# Shaping a nanobody against ribonuclease VapC

The target was ribonuclease VapC from Planctomycetales: MHPRTLLDTDVLSGLMKRNQTALNRARKYLSIHQSFTISLMTRFELMRGLQVKQASAQLAAFAVFCNNNVVLPLNDNVIVRAAEIYADLYRRGALIPDADILIAATAIENDLVLATNNVDDFARIADLQIDNWLTSS

The starting nanobody, numbered sequentially along its chain, was: QVQLQESGGGLVQAGGSLRLSCAASGNKIDSYAFGWYRQAPGKEREFVAGIAGILAAQADSVKGRFTISRDNAKNTVYLQMNSLKPEDTAVYYCAADEGDYHERYWGQGTQVTVSS

Modelled complex:
């Protein structure tokens, strides 16, 4: 069973570099679901890295990917949730980067499992379900 | 060290088809992204199509006519060119980009000439 899943930047990058574990998970996921789902924050993170490198082929391929898949917005509900997550992590002395908080809030507000290789950081967030498409089956 | 060798260019009549091949070799070549670029006389080199893992795209000017694909077993990237037009006449270059870092390797180029 492959639940509806939000792909983090590192998982999507793995797909672009033909990480075999990620490719196998992606194939199984699409056998059940119509498309991939990413956050607008992941779109930003991947685009900025590719722009720095002037990676024309990857930029073009990623643009088509975004047009053919679901890119979830940073709407008000996500922003409010992200602020709640930030405050909780701050009080516990366990802050993670703002971009990761926004990605986690996107997953929570849309009832999605987060696929990421950064399990340790995201595990700090209550109510977030995590999967790793890069290293575990 | 990445090496790229294009083939499949030539003379073709308008409306015809051609398939370009780019044979790639090198360390960690499986993780590289690939692109096709073209340069017509007196013009700047322009992006035609790209492929990175399961992601692929072509430029708007060739959308619906050209398709990029990759045979992973042969480490060969293809550009299938259909419904060719005289404005597609150019030298076509294959390029390989390492996914994490900015290193780009170029092939020698192959001439495509589309006659009316």
């Amino acid at each position: 069973m492959h639940p509806r899943t939000l792909l983090d930047t590192d998982v999507l990058s793995g797909l672009m570099k033909r990480n075999q574990t990620a490719l196998n998970r992606a194939r199984k996921y699409l056998s059940i679901h119509q498309s991939f789902t990413i956050s607008l924050m992941t779109r930003f993170e991947l685009m900025r890295g590719l722009q720095v490198k002037q990676a024309s082929a990857q930029l073009a391929a990623f643009a088509v990917f975004c047009n053919n898949n679901v890119v979830l917005p940073l709407n008000d509900n996500v922003i409010v949730r992200a602020a709640e997550i930030y405050a909780d992590l701050y009080r516990r002395g366990a802050l993670i980067p703002d971009a990761d908080i926004l990605i986690a809030a996107t997953a929570i507000e849309n009832d999605l499992v987060l696929a990421t290789n950064n399990v340790d950081d995201f595990a700090r967030i209550a109510d977030l379900q995590i999967d790793n498409w890069l290293t575990s089956s | 060290q990445v090496q790229l060798q294009e083939s499949g260019g030539g003379l073709v009549q308008a409306g015809g088809s051609l398939r370009l091949s780019c044979a790639a070799s090198g360390n960690k070549i499986d993780s590289y992204a690939f692109g096709w670029y073209r340069q017509a006389p007196g013009k700047e080199r322009e992006f035609v199509a790209g492929i990175a893992g399961i992601l692929a795209a072509q430029a708007d000017s060739v959308k619906g006519r050209f398709t990029i694909s990759r045979d992973n077993a042969k480490n060969t990237v293809y550009l299938q060119m259909n419904s060719l037009k005289p404005e597609d006449t150019a030298v076509y270059y294959c390029a390989a980009d390492e996914g994490d870092y900015h290193e780009r390797y170029w092939g020698q180029g192959t001439q495509v000439t589309v006659s009316s």

Every structure and every effect on binding described here was computed by a predictive model, and none was measured.

## CDR2 and CDR1 side chains

The first variant carried I54W and, benchmarked against the starting design, ranked far lower for predicted binding. In the binder's CDR2 loop, I54 had rested against target F36. With tryptophan there, the model could not place the nanobody reliably, perhaps because the double ring needed more room than the site offered. The starting design remained the parent, the best design so far and the basis for the next variant.

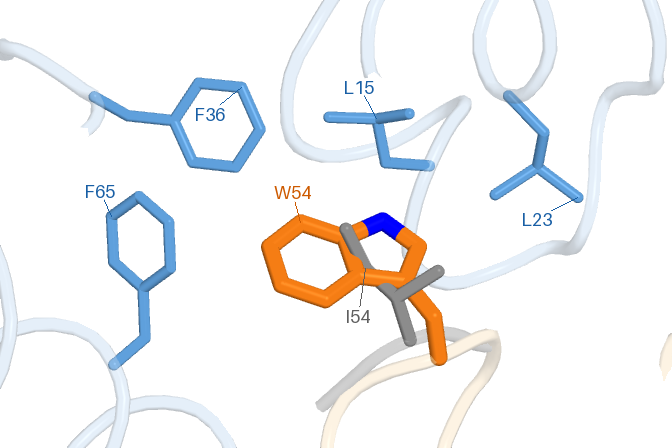
I54W near target L15, L23, F36 and F65, with the old side chain in gray, the new one in orange and target residues in blue. These views use one predicted model apiece and draw its polar contacts as dashes; a bond that most other predictions lack is treated as absent in the text.

A57Y likely disfavored complex formation, and strongly. The binder's A57, also in CDR2, had lain against A60 and V64 on a target helix, and the variant had no dependable binding pose. A methyl group lets two surfaces approach closely, and a tyrosine ring may have held them apart.

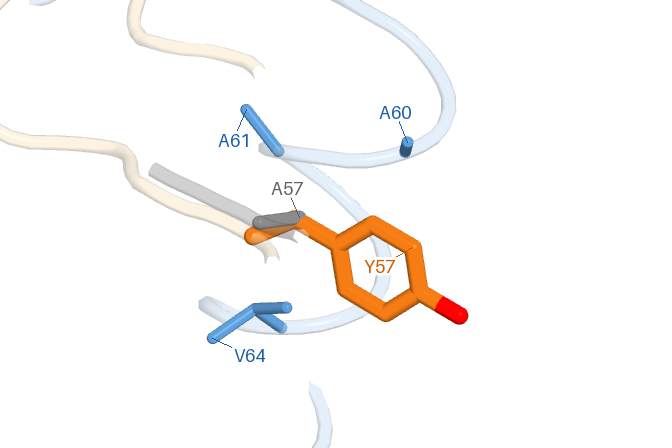
Binder mutation A57Y beside target A60, A61 and V64.

Together, S31W and A57F were predicted to reduce affinity sharply. Binder S31, in CDR1, had touched target K17, but the complex became too uncertain to assign new contacts. Neither mutation could be blamed alone, although the result echoed the previous aromatic at binder position 57.

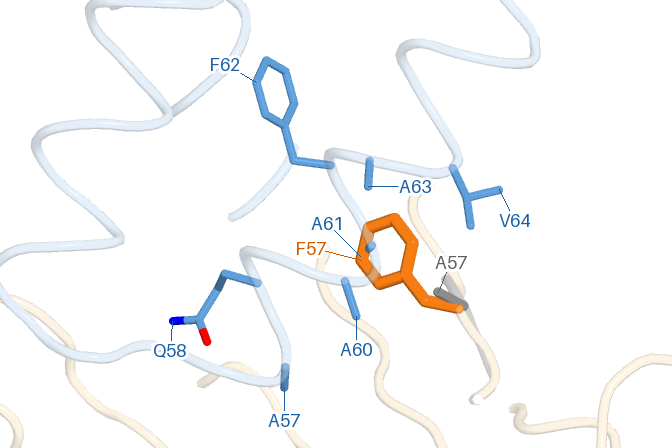
A57F near target A60, A61 and V64, with the variant laid onto the parent's pose.

## CDR3 and the surface around target Q58

Scoring G99L suggested poorer binding. The binder's CDR3 backbone kept its hydrogen bond to target K53, and the leucine added contacts with target K17 and Q58, so the contacts alone did not explain the loss. Glycine may have allowed a loop shape that leucine strained.

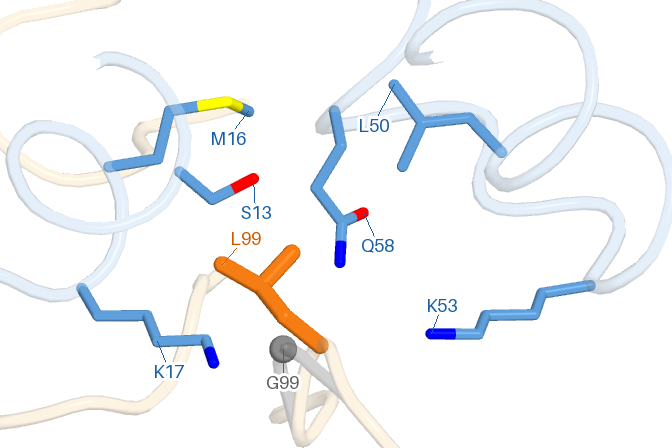
G99L among target M16, K17, K53 and Q58.

Compared with the parent, the D97E variant ranked higher for predicted binding. Binder D97 had only grazed target A57 and Q58. Glutamate lay against target A55 and A57 and hydrogen-bonded to the backbone of S56, A57 and Q58, as well as to the Q58 side chain. Its extra methylene probably brought the carboxylate within reach of the start of this helix, where exposed backbone NH groups welcome a negative charge. This variant became the parent.

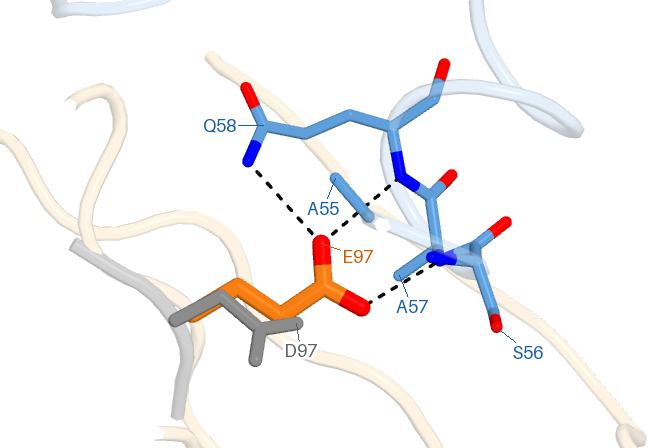
D97E beside target A55, S56, A57 and Q58.

Combining A33H with Y101D likely worked heavily against complex formation. In CDR1, binder A33 had sat against target Q58, while Y101 in CDR3 had scarcely reached target K53. No convincing complex emerged. Histidine may have crowded Q58, but its effect could not be separated from that of the new charge.

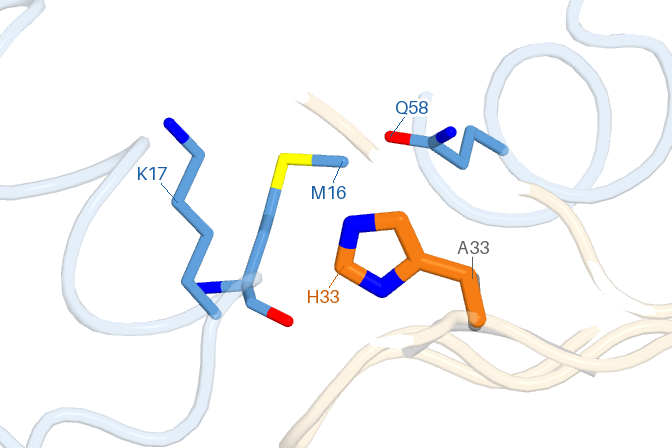
A33H near target M16, K17 and Q58.

## CDR2 around target M16

The L55Y substitution greatly reduced predicted affinity. Binder L55 had nestled among target M16, A61, F62 and F65. Tyrosine stayed in this hydrophobic patch but traded F62 for L15. A flat ring with a polar tip probably fitted the patch less well than leucine's branched hydrocarbon.

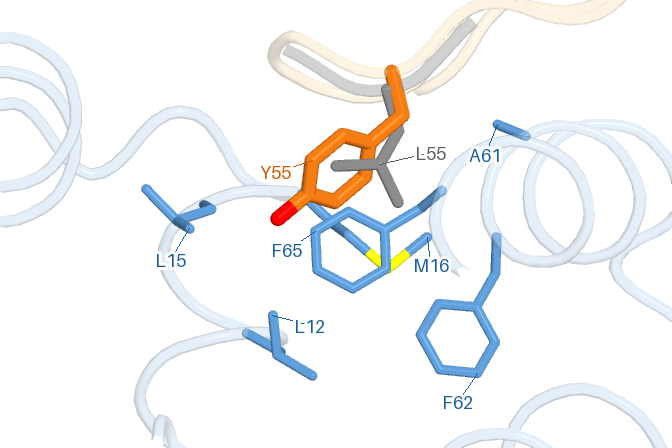
L55Y among target L15, M16, A61, F62 and F65.

Modelling G53L suggested much poorer binding. Binder G53 had shared a backbone-to-backbone hydrogen bond with target M16, and the variant found no reliable pose. Such a close approach may have depended on glycine's small size or its unusual backbone angles.

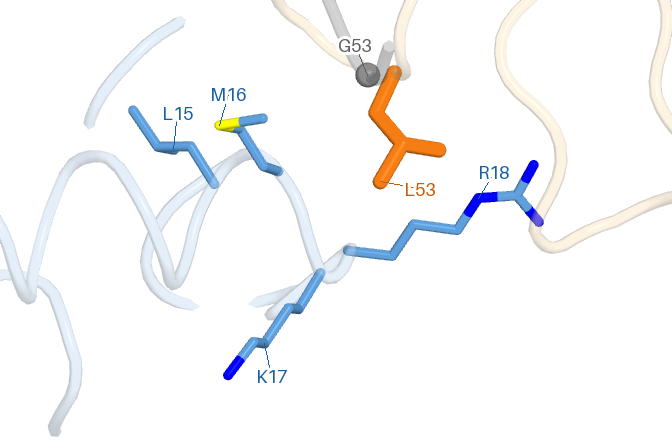
G53L beside target L15, M16, K17 and R18.

## CDR3 around target K53

Benchmarked against the parent, the H102A variant ranked higher for predicted binding. Binder H102 had touched target K53 in the starting design but made no consistent contact in the D97E parent. Alanine settled against K53, plausibly because a small nonpolar group fitted more easily along the lysine's hydrocarbon stem. H102A was carried forward with D97E.

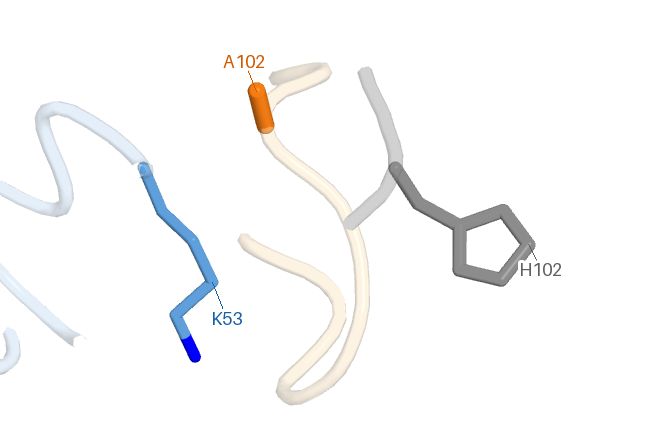
H102A beside target K53, with the old binder laid onto the new pose.

G99L, tried on this new parent, likely disfavored complex formation again. The backbone hydrogen bond to target K53 survived, and leucine now touched target M16 as well as K17 and Q58. In both backgrounds, added contact came with poorer predicted binding, and glycine stayed.

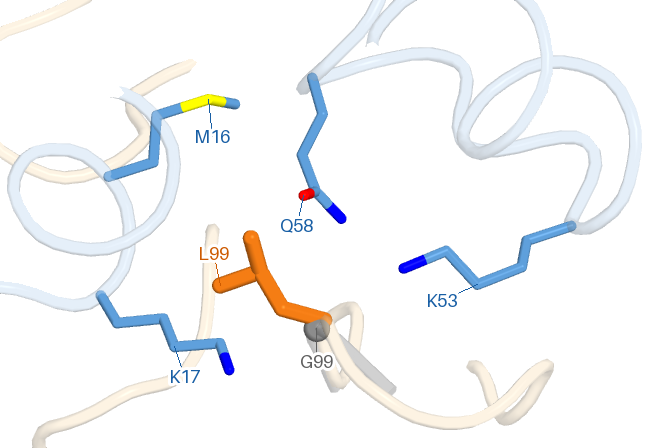
G99L with target M16, K17, K53 and Q58.

The Y101T substitution was roughly neutral for predicted affinity. Tyrosine and threonine both merely brushed target K53, suggesting that the ring contributed little. Neighboring binder A102 gained a contact with target A55, but the parent was retained.

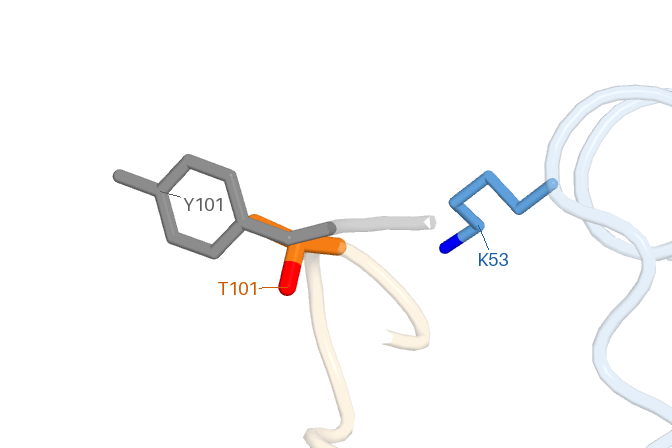
Y101T near target K53.

## The face opposite target A57, and the CDR3 edge

Scoring G35N with Y101F suggested far poorer binding. Binder G35 had been in glancing contact with target A57, as had Y101 with target K53, and the variant could not be placed with confidence. Since position 101 had tolerated threonine, crowding by the asparagine seemed the likelier cause, though neither mutation was tested alone.

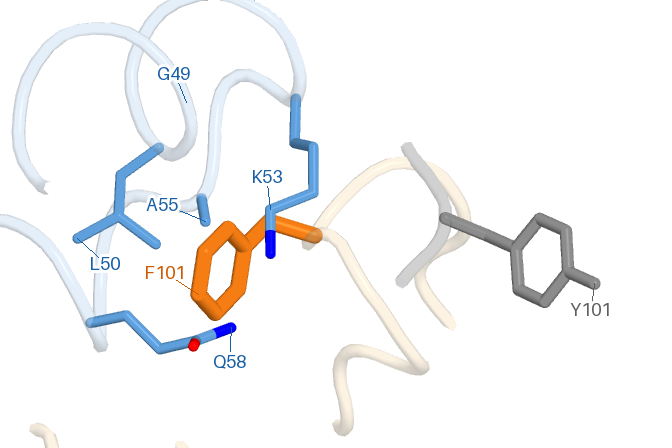
Y101F near target K53, A55 and Q58, with the variant laid onto the parent's pose.

Against the parent, the variant with G50M and A102Q ranked far lower for predicted binding. Binder G50, in CDR2, had skimmed target A57 and A61, and A102 had leaned on target K53. Either longer side chain might have overfilled its space, but no trustworthy pose emerged to show which.

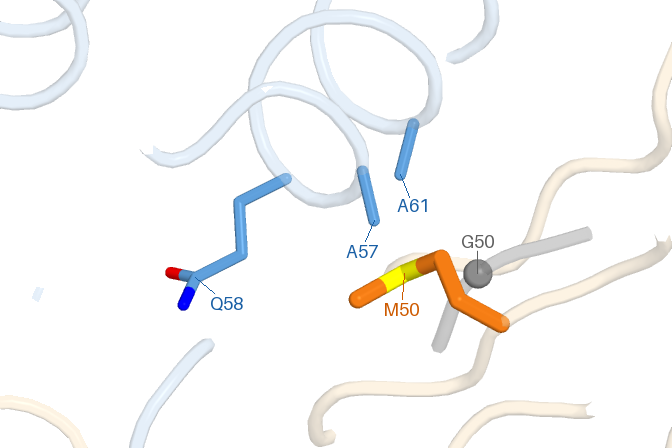
G50M facing target A57, Q58 and A61.

G50D with L55I likely hindered complex formation severely, and again the pose was uncertain. Aspartate may have buried a charge against target A57 and A61. Isoleucine, which branches closer to the backbone than leucine, may have upset the fit around target M16 and F62. Either could have caused the loss.

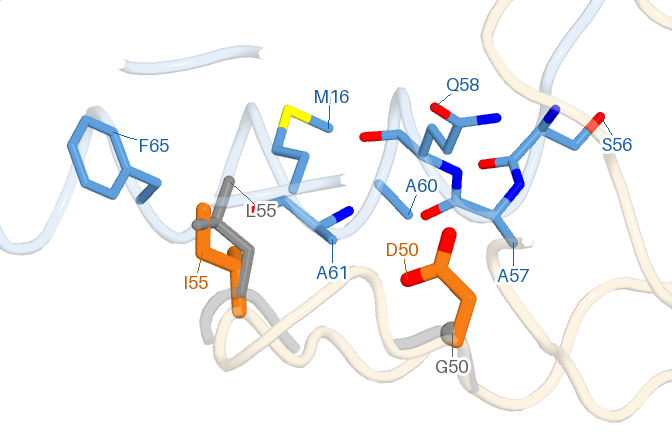
L55I and G50D near target M16, A57, A61 and F65, with the variant laid onto the parent's pose.

The G50S and Y101T substitutions together enhanced predicted affinity. Where glycine had hardly made contact, binder S50 pressed against target A57 and hydrogen-bonded to its backbone, while T101 still only brushed target K53. Elsewhere, the binder's framework Y37 gained a hydrogen bond to target S56, its A102 reached target A55, and its F47 lost contact with target A57. Because Y101T alone had been neutral on the same parent, the small, polar serine probably supplied the gain. Both mutations were kept.

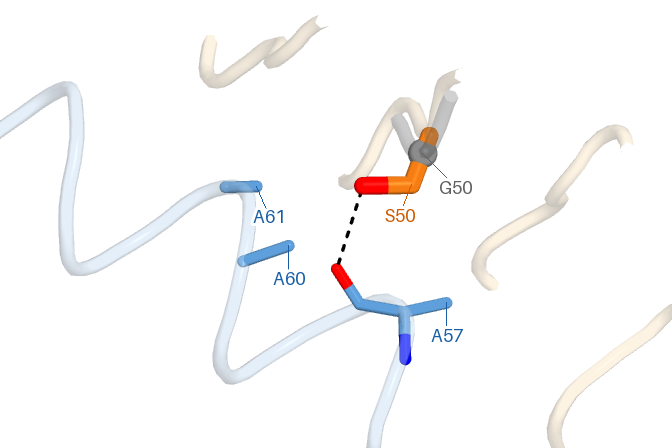
G50S facing target A57, A60 and A61.

Scoring D100N with A102G suggested essentially unchanged binding. Binder D100's salt bridge to target K17 became a hydrogen bond, and its backbone bond to target K53 persisted. Glycine at 102 retained only faint contact with target K53 and A55. Neither the charge nor the methyl group appeared essential, hinting that H102A had helped mainly by removing histidine. The parent stayed.

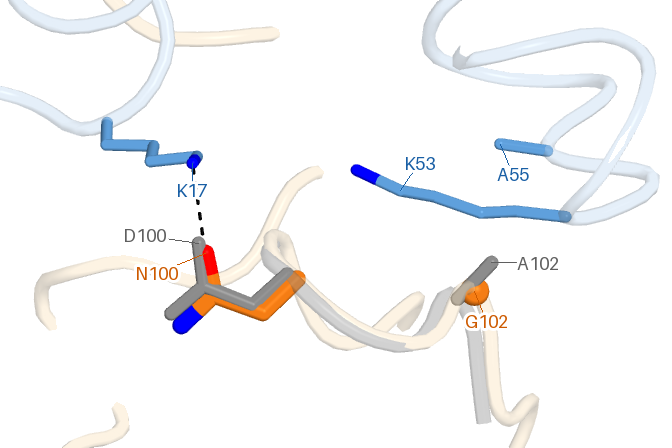
D100N and A102G near target K17, K53 and A55.

## The whole interface

The best design combined G50S, D97E, Y101T and H102A. It ranked far above the start for predicted binding, and its interface was modelled with confidence.

Its sequence was: QVQLQESGGGLVQAGGSLRLSCAASGNKIDSYAFGWYRQAPGKEREFVASIAGILAAQADSVKGRFTISRDNAKNTVYLQMNSLKPEDTAVYYCAAEEGDTAERYWGQGTQVTVSS

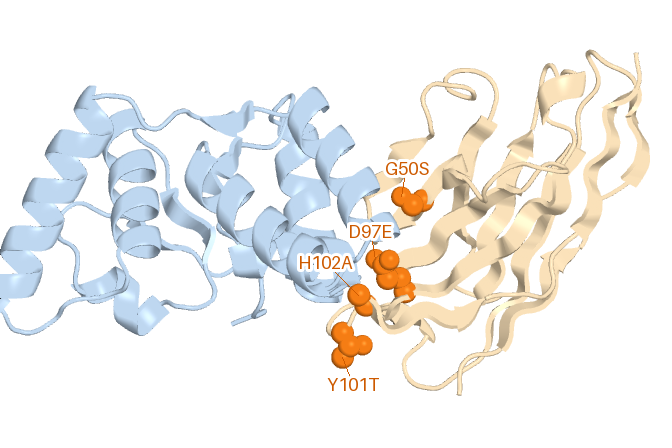
The final complex, with the target in pale blue, the binder in pale orange and side chains that differ from the start as orange spheres.

The predictions favored polar groups of the right length facing the target helix that begins at S56. That meant glutamate at binder position 97 to reach the helix's first turn, and serine at 50 to bond with the backbone of target A57. On the hydrophobic side, they favored keeping the binder's aliphatic I54 against target L15 and F36, and its L55 among target M16, A61, F62 and F65.

Small residues were preferred where the chains ran close: glycine at binder positions 53 and 99, alanine at 57, and alanine or possibly glycine at 102. Position 101 accepted tyrosine or threonine, and a neutral hydrogen-bonding partner for target K17 appeared sufficient at 100.

Above all, the predictions argued against added bulk, particularly aromatic rings at binder positions 54, 55 and 57 and leucine at 53 or 99. Larger residues at 31, 33 and 35, and methionine or aspartate at 50, also looked risky, although they were tried only alongside other mutations.